Q: How does the starting design sit on its target, a DUF4254 domain-containing protein from Nocardia?

Target sequence: MTTRALVRGDEVLPDWHELWAAVRGNRGLSTHPVTALASCLARTHRLALTGGSLVTRRRLRLICAIDAWGAEHIRAADRRVSIGAYIDQLAAAAVAADEAVRHEGATGDVLHKVFTEAARLAAGWTEIVETAAPRTYRAGPG

Starting minibinder: MSREEELEEKIKELGEEIQKIFDEILSKVKWSEFKSKEEKRKALKEVGPEMIYQLLRKISLLDDELKDKLNAEVIKRIFRKAEEKMRKILEE

The two are predicted to dock like this:
């Protein structure tokens, strides 16, 4: 429900504001592991712009690391899609938006397209956060 | 006025500009005419992407020095008023 998403979060995942700042290189004070991995994904996408040959392998490792984190912390029934693959798309969108602005032909169509895609991804991420529940299990005896 | 004070003033002005845009987006919908909270929630989900689009576009077009000030905490602060308004819309 939208009201719950708008309340101070007990969510297991970072919200889209945190991820977007991180993929743009401005994580701030966040220490959330998914947010840190998202920053690394965005950096890998930026390295790809210069033709690095190891970037595909690095991307896949980061995607898997995010998914491994999700498997450990999110209930299985609430993991509908690879959150690593989703965040990879968000990181790619952020880098594409930065590139579009930097190459600034000021073409409204290109800027509109890249920011529309980024907004779609951010909105979809909000739904993922709203439905993800933390994994509930007893730690050992105690 | 110091450079740091100039940047903080620009962040405040940005927040006010973004808030006006959010208010315009939300005002295009006649929320009092909805019959249920579920219908309002669906309508809020439809305007959410436009609000996010406008925020991301405004931030991305700023000069680099101002962008460096827009970490996650600042962006959350800018968006908080809109989230409060959306919550109030649902509570009516």
């Amino acid at each position: 429900m939208t009201t719950r998403a708008l309340v101070r979060g007990d969510e297991v995942l970072p919200d889209w504001h945190e991820l977007w700042a991180a993929v743009r290189g401005n994580r701030g004070l966040s220490t959330h592991p998914v947010t840190a991995l998202a920053s690394c994904l965005a950096r890998t996408h930026r390295l790809a712009l210069t033709g690095g040959s190891l970037v595909t392998r690095r991307r896949l490792r980061l995607i898997c690391a995010i998914d491994a984190w999700g498997a450990e912390h999110i209930r299985a029934a609430d993991r509908r899609v690879s959150i690593g693959a989703y965040i990879d798309q968000l990181a790619a969108a952020a880098v594409a938006a930065d590139e579009a602005v930097r190459h600034e032909g000021a073409t409204g169509d290109v800027l509109h397209k890249v920011f529309t895609e980024a907004a779609r991804l951010a909105a979809g991420w909000t739904e993922i956060v709203e439905t993800a529940a933390p994994r509930t299990y007893r730690a050992g005896p105690g | 006025m110091s450079r740091e004070e100039e940047l903080e003033e620009k962040i405040k002005e940005l927040g006010e500009e973004i808030q006006k845009i959010f208010d315009e987006i939300l005002s295009k919908v006649k929320w009092s005419e909805f019959k249920s909270k579920e219908e309002k929630r669906k309508a809020l989900k439809e305007v959410g992407p436009e609000m996010i689009y406008q925020l991301l576009r405004k931030i991305s077009l700023l000069d680099d020095e101002l962008k460096d000030k827009l970490n996650a905490e600042v962006i959350k602060r800018i968006f908080r008023k809109a989230e409060e308004k959306m919550r109030k819309i649902l509570e009516e």

A: All structures and outcomes here are predictions, with no measured affinity behind them. The binder's helix 2 lays I52, Y53 and L56 across a largely nonpolar target surface that includes W16, W20, F115 and A119. Helix 4 covers target H17 and E18, while the backbone in and just after helix 3 hydrogen-bonds to target N26.

Q: What does the first trial, K67M, do?

A: It ranks far lower, and the starting design remains the working design. Binder K67, in helix 3, sits near the similarly charged target R24 and bonds to N26 through its backbone. Methionine would remove that repulsion, yet the variant has no reliable placement. The contacts don't explain why.

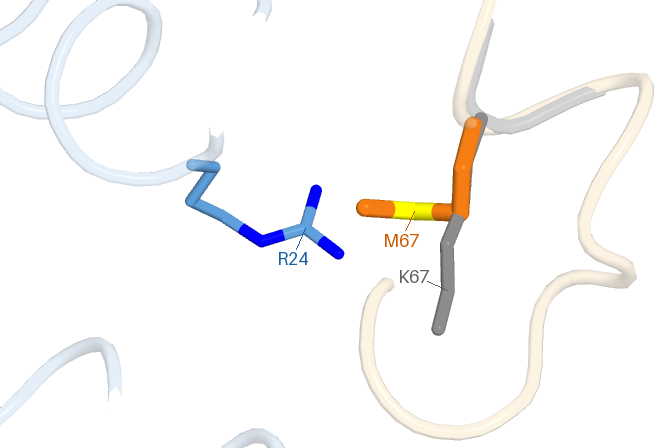
K67M laid onto the earlier pose near target R24, with the old side chain gray, the new one orange and target residues blue. These views use one predicted model apiece and draw its polar contacts as dashes; only those that persist from model to model count as bonds in the text.

Q: How does I75S fare?

A: It ranks higher and becomes the working design. Isoleucine in helix 4 merely rests against target H17, whereas serine keeps that contact and adds a hydrogen bond. A small polar partner probably suits the histidine ring better.

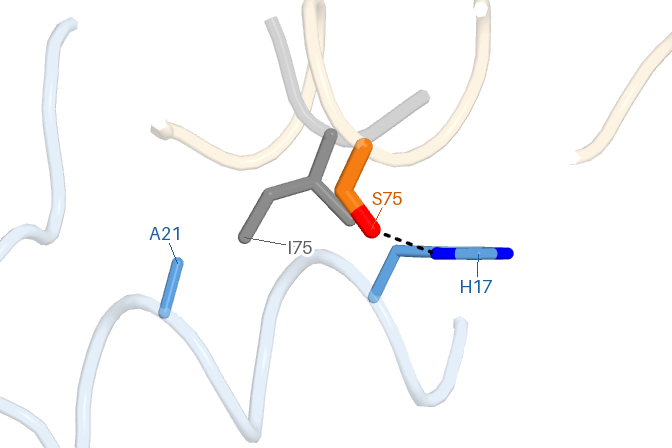
I75S with target H17 and A21.

Q: And R57A?

A: It is inferior by the score and is dropped. Both side chains touch target F115 from helix 2, but binder L56 loses its contact with that ring, which may contribute.

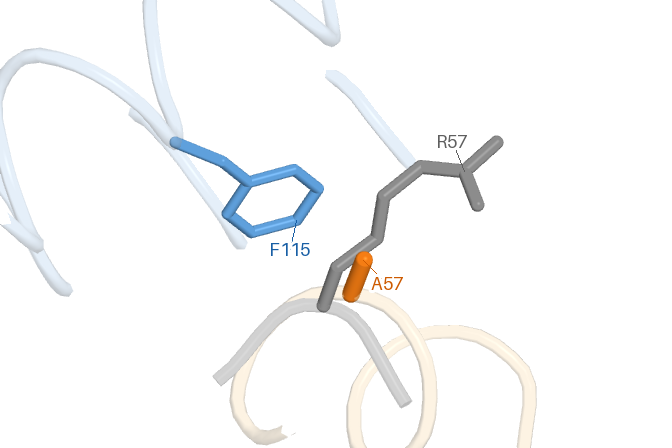
R57A with target F115.

Q: What about I52L?

A: It ranks far worse. Like isoleucine, leucine in helix 2 meets target W16, A119, A122 and A123. Binder L56 gains target A119, while binder P49 loses target A123. Since the two side chains are isomers, shape is the likely issue.

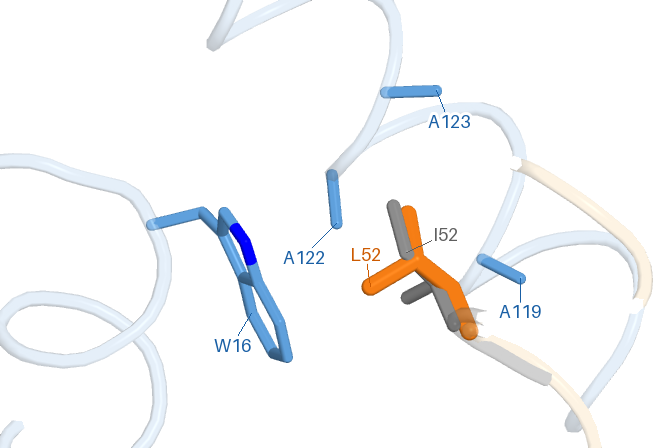
I52L with target W16, A119, A122 and A123.

Q: And I52F at the same position?

A: That ranks lower, so I52 stays. The ring reaches the same target residues, but binder L56 comes away from target F115. A surface made largely of alanines may accommodate the extra bulk poorly.

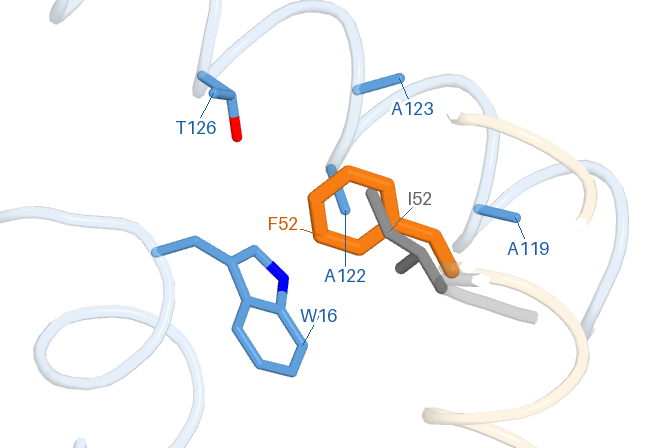
I52F with target W16, A119, A122, A123 and T126.

Q: How does N71P do?

A: It ranks worse and is set aside. Binder N71, in the loop before helix 4, grazes target A21 and N26, and proline grazes only N26. Such faint contacts explain little, though proline may constrain the loop unfavorably.

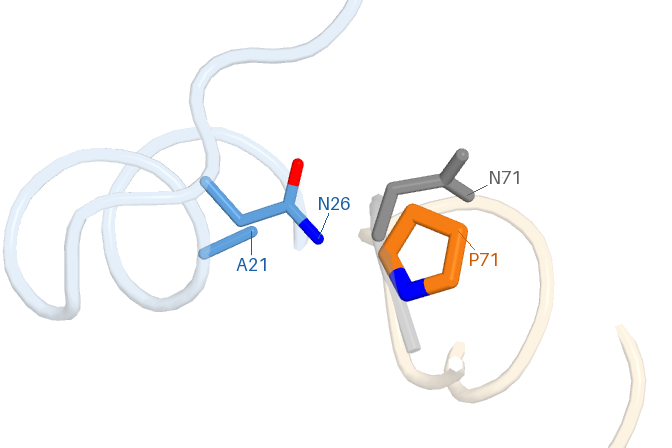
N71P with target A21 and N26.

Q: What happens with I52M?

A: It is far inferior by the score. Methionine keeps isoleucine's partners, and binder L56 gains target A119, so no lost contact accounts for it. Leucine, phenylalanine and methionine all lack isoleucine's branch next to the backbone, suggesting that this patch favors that compact shape.

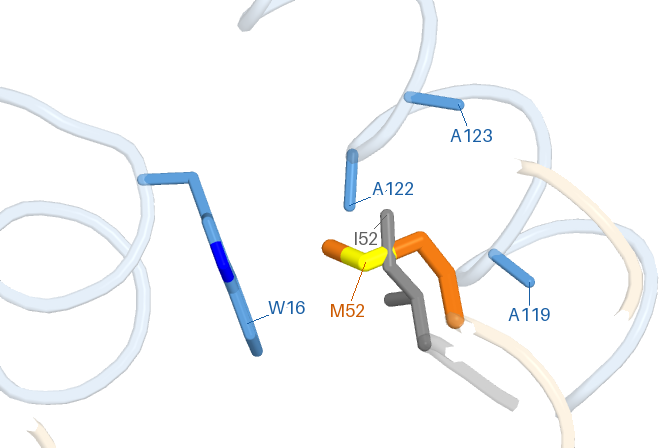
I52M with target W16, A119, A122 and A123.

Q: What does Y53R do?

A: It ranks far lower, so tyrosine stays. Binder Y53 hydrogen-bonds to target H112 and lies against H112, F115 and T116. With arginine the binder shifts, and the new side chain only brushes target R24. Binder P49, I52 and D68 lose their links to target A123, A122 and N26, respectively. The tyrosine appears to anchor the pose.

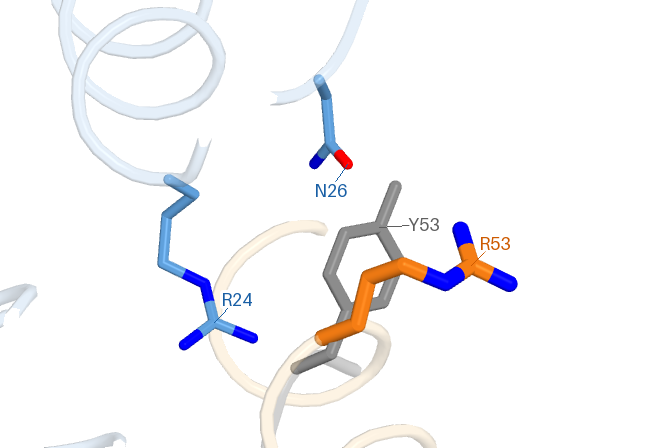
Y53R with target R24 and N26, the old binder laid onto the new pose.

Q: And P49S/Y53W together?

A: The pair ranks worse and is not kept. Serine barely reaches target A123, where proline sat snugly. Tryptophan retains tyrosine's packing but lacks the hydrogen bond to target H112, and other contacts along helix 2 rearrange. Either mutation could be responsible.

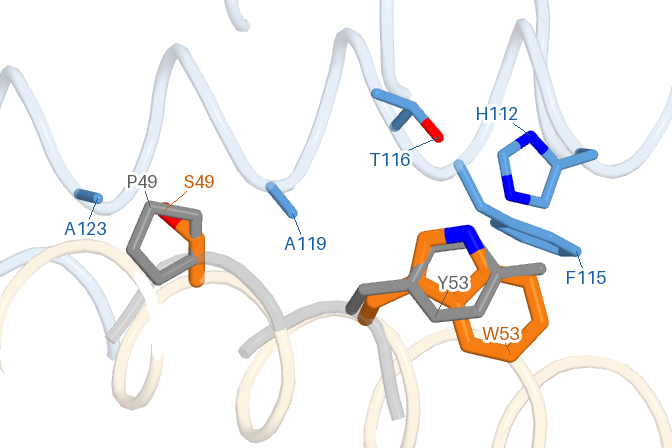
P49S/Y53W with target H112, F115, T116, A119 and A123.

Q: How does K76R fare?

A: It is superior by the score and joins I75S in the working design. Lysine in helix 4 lies against target H17 and forms a salt bridge with D15. Arginine keeps both and also pairs with E18, as its broad charged tip can span neighboring acids. That apparently outweighs binder L55 and L56 loosening from target W16, and binder L61 from target V101.

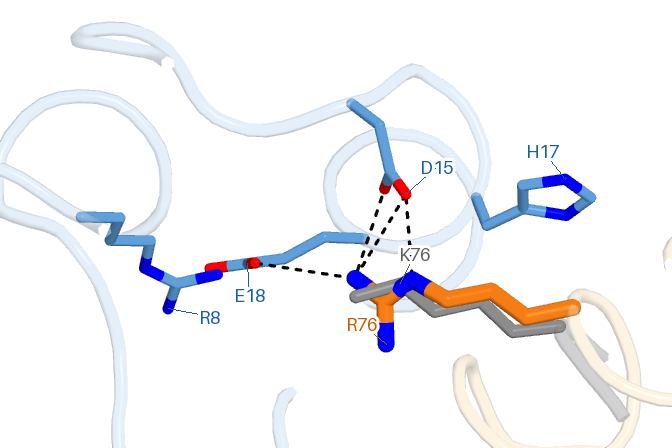
K76R with target R8, D15, H17 and E18.

Q: What about R57E/R76I?

A: It ranks far worse, and no dependable pose emerges. Isoleucine cannot make binder R76's salt bridges to target D15 and E18, while glutamate puts a negative charge where binder R57 skimmed target F115. Losing the bridges is a plausible cause, but the effects aren't separated.

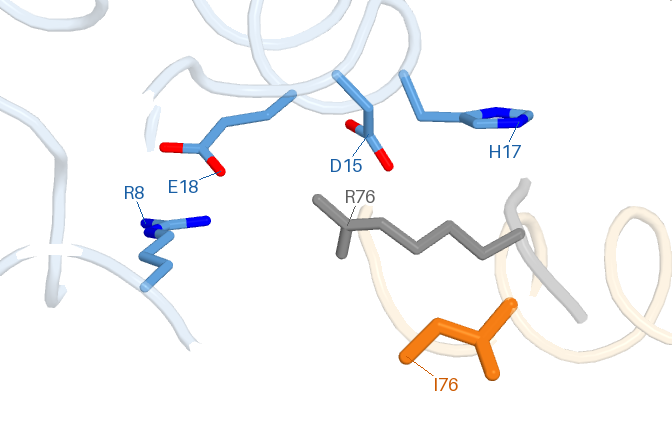
R76I laid onto the earlier pose, with target R8, D15, H17 and E18.

Q: And L55Y/R57A?

A: This ranks higher, and both mutations enter the working design. In helix 2, Y55 settles against target W16 and A57 against target F115, where the old side chains made only glancing contact. Binder K67 gains packing with target R24, while binder L56 leaves target F115. R57A alone ranked lower in an earlier design, which hints that the aromatic pairing helps, but L55Y is never tested alone.

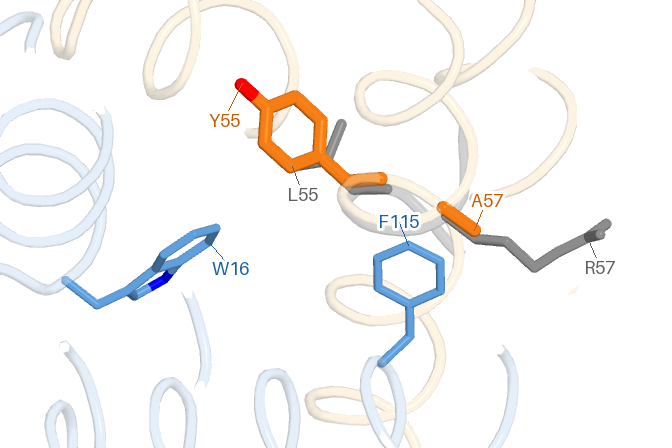
L55Y/R57A with target W16 and F115.

Q: What does R87E do?

A: It ranks about the same, so the working design stands. Binder R87, late in helix 4, has no lasting target contact, and glutamate just grazes target T2. Binder K67 loses its packing with target R24 at no evident cost.

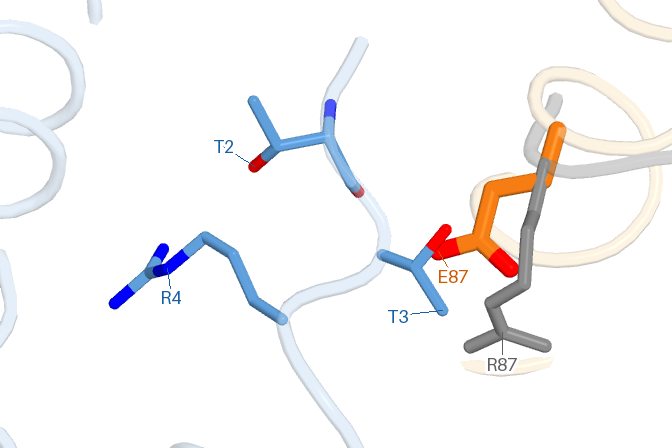
R87E with target T2, T3 and R4.

Q: And R87K?

A: The ranking again holds roughly level, and R87 stays. Neither side chain engages the target consistently, so this position seems to lie outside the interface.

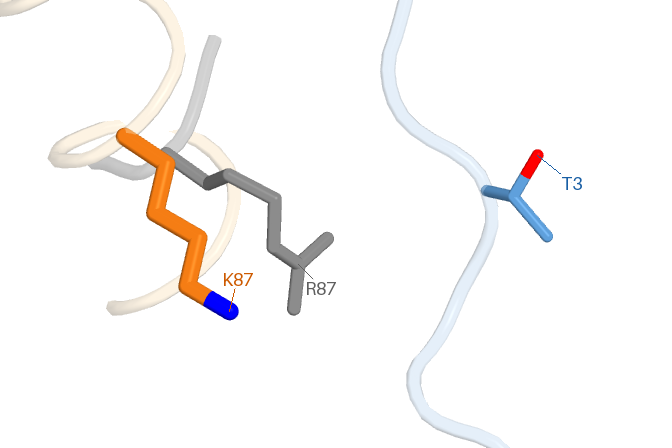
R87K with target T3.

Q: How about E83I?

A: It is comparable by the score and is not adopted. Glutamate in helix 4 only brushes target H17, and isoleucine finds no regular partner, so little is lost or gained.

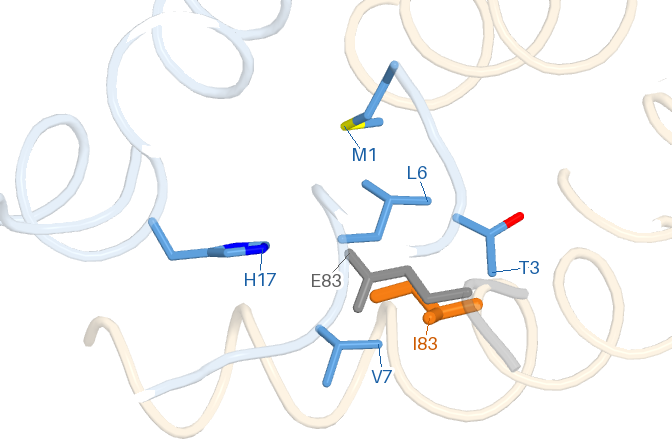
E83I with target M1, T3, L6, V7 and H17.

Q: What comes of R76D/F79M?

A: It ranks far lower and is discarded. Aspartate still touches target H17 but loses arginine's bridges to D15 and E18, bringing negative charge toward those acids. Methionine keeps phenylalanine's contacts with target W16 and H17. Binder A72 and S75 both lose target H17, and gains elsewhere, including a salt bridge from binder K45 to target E130, don't compensate. Charge reversal is the likelier cause, though F79M may contribute.

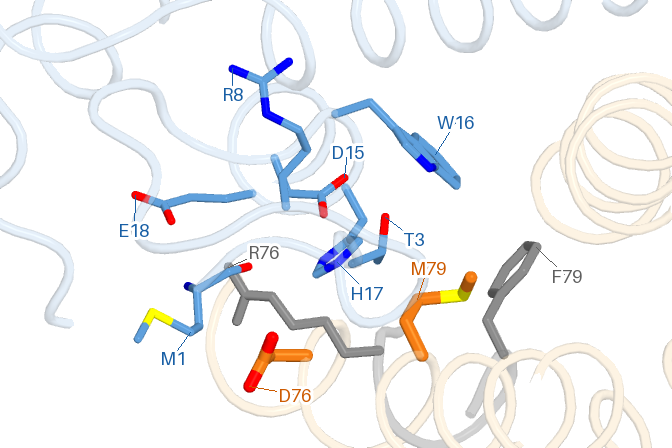
R76D/F79M with target M1, T3, R8, D15, W16, H17 and E18.

Q: And E91G?

A: The ranking is essentially unchanged, and E91 remains. Near the binder's C-terminus, neither residue makes lasting contact with the target.

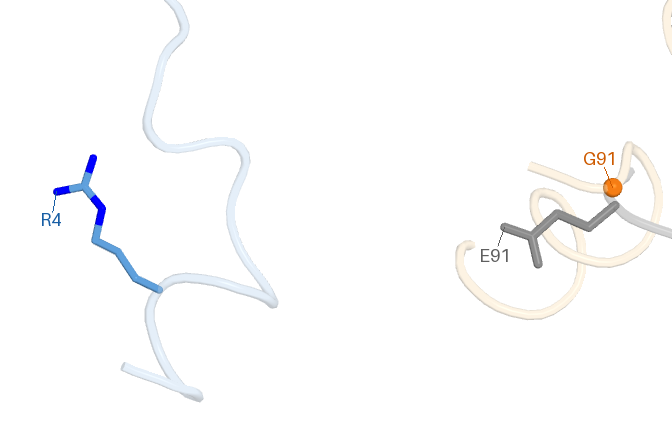
E91G with target R4.

Q: What about L56D/R76L?

A: It is far inferior by the score, with no trustworthy pose. Aspartate puts a charge where binder L56 nestles against the nonpolar target W20 and A118, and leucine cannot form binder R76's salt bridges. Either could be disruptive.

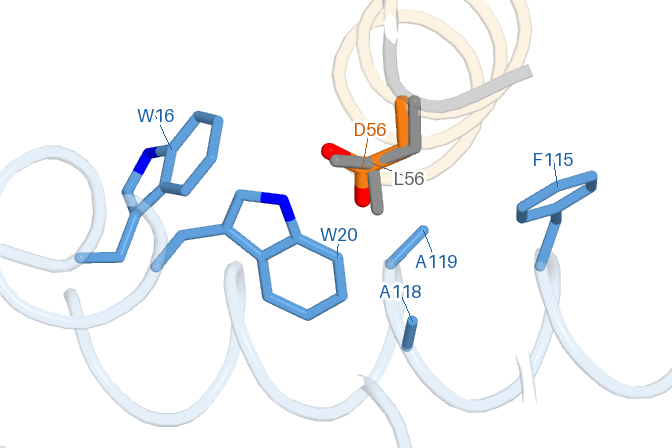
L56D laid onto the earlier pose, with target W16, W20, F115, A118 and A119.

Q: Which design is best overall?

A: The one carrying L55Y/R57A/I75S/K76R, which ranks far higher than the start and has a confidently predicted interface.

Final sequence: MSREEELEEKIKELGEEIQKIFDEILSKVKWSEFKSKEEKRKALKEVGPEMIYQYLAKISLLDDELKDKLNAEVSRRIFRKAEEKMRKILEE

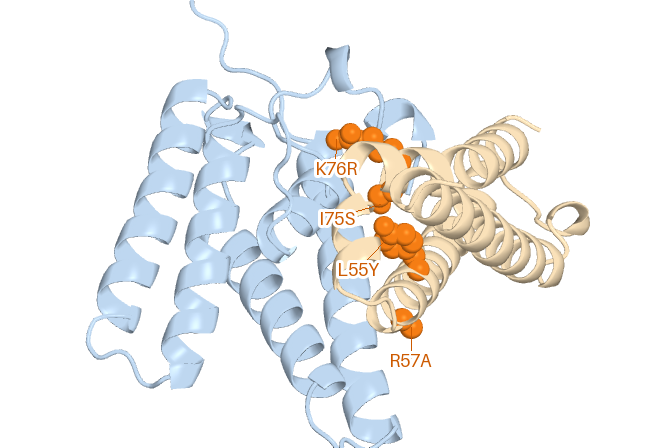
The final complex, with the target pale blue, the binder pale orange and side chains that differ from the start as orange spheres.

Q: What does this target want from a binder?

A: On helix 2, the predictions favor isoleucine at 52 against target W16 and the nearby alanines, and tyrosine at 53 for target H112 and F115. Less directly, they support leucine at 56 by target W20, and Y55 with A57 as a pair. On helix 4, they favor a small hydrogen-bonding residue at 75 for target H17 and arginine at 76 for target D15 and E18. Binder F79 covers target W16 and H17, though its role is not tested alone.

They disfavor other hydrophobic shapes at 52, arginine at 53, methionine at 67 and proline at 71, along with combinations that put an acid at 56 or remove the positive charge at 76. Binder positions 83, 87 and 91 tolerate the mutations tried but gain nothing from them.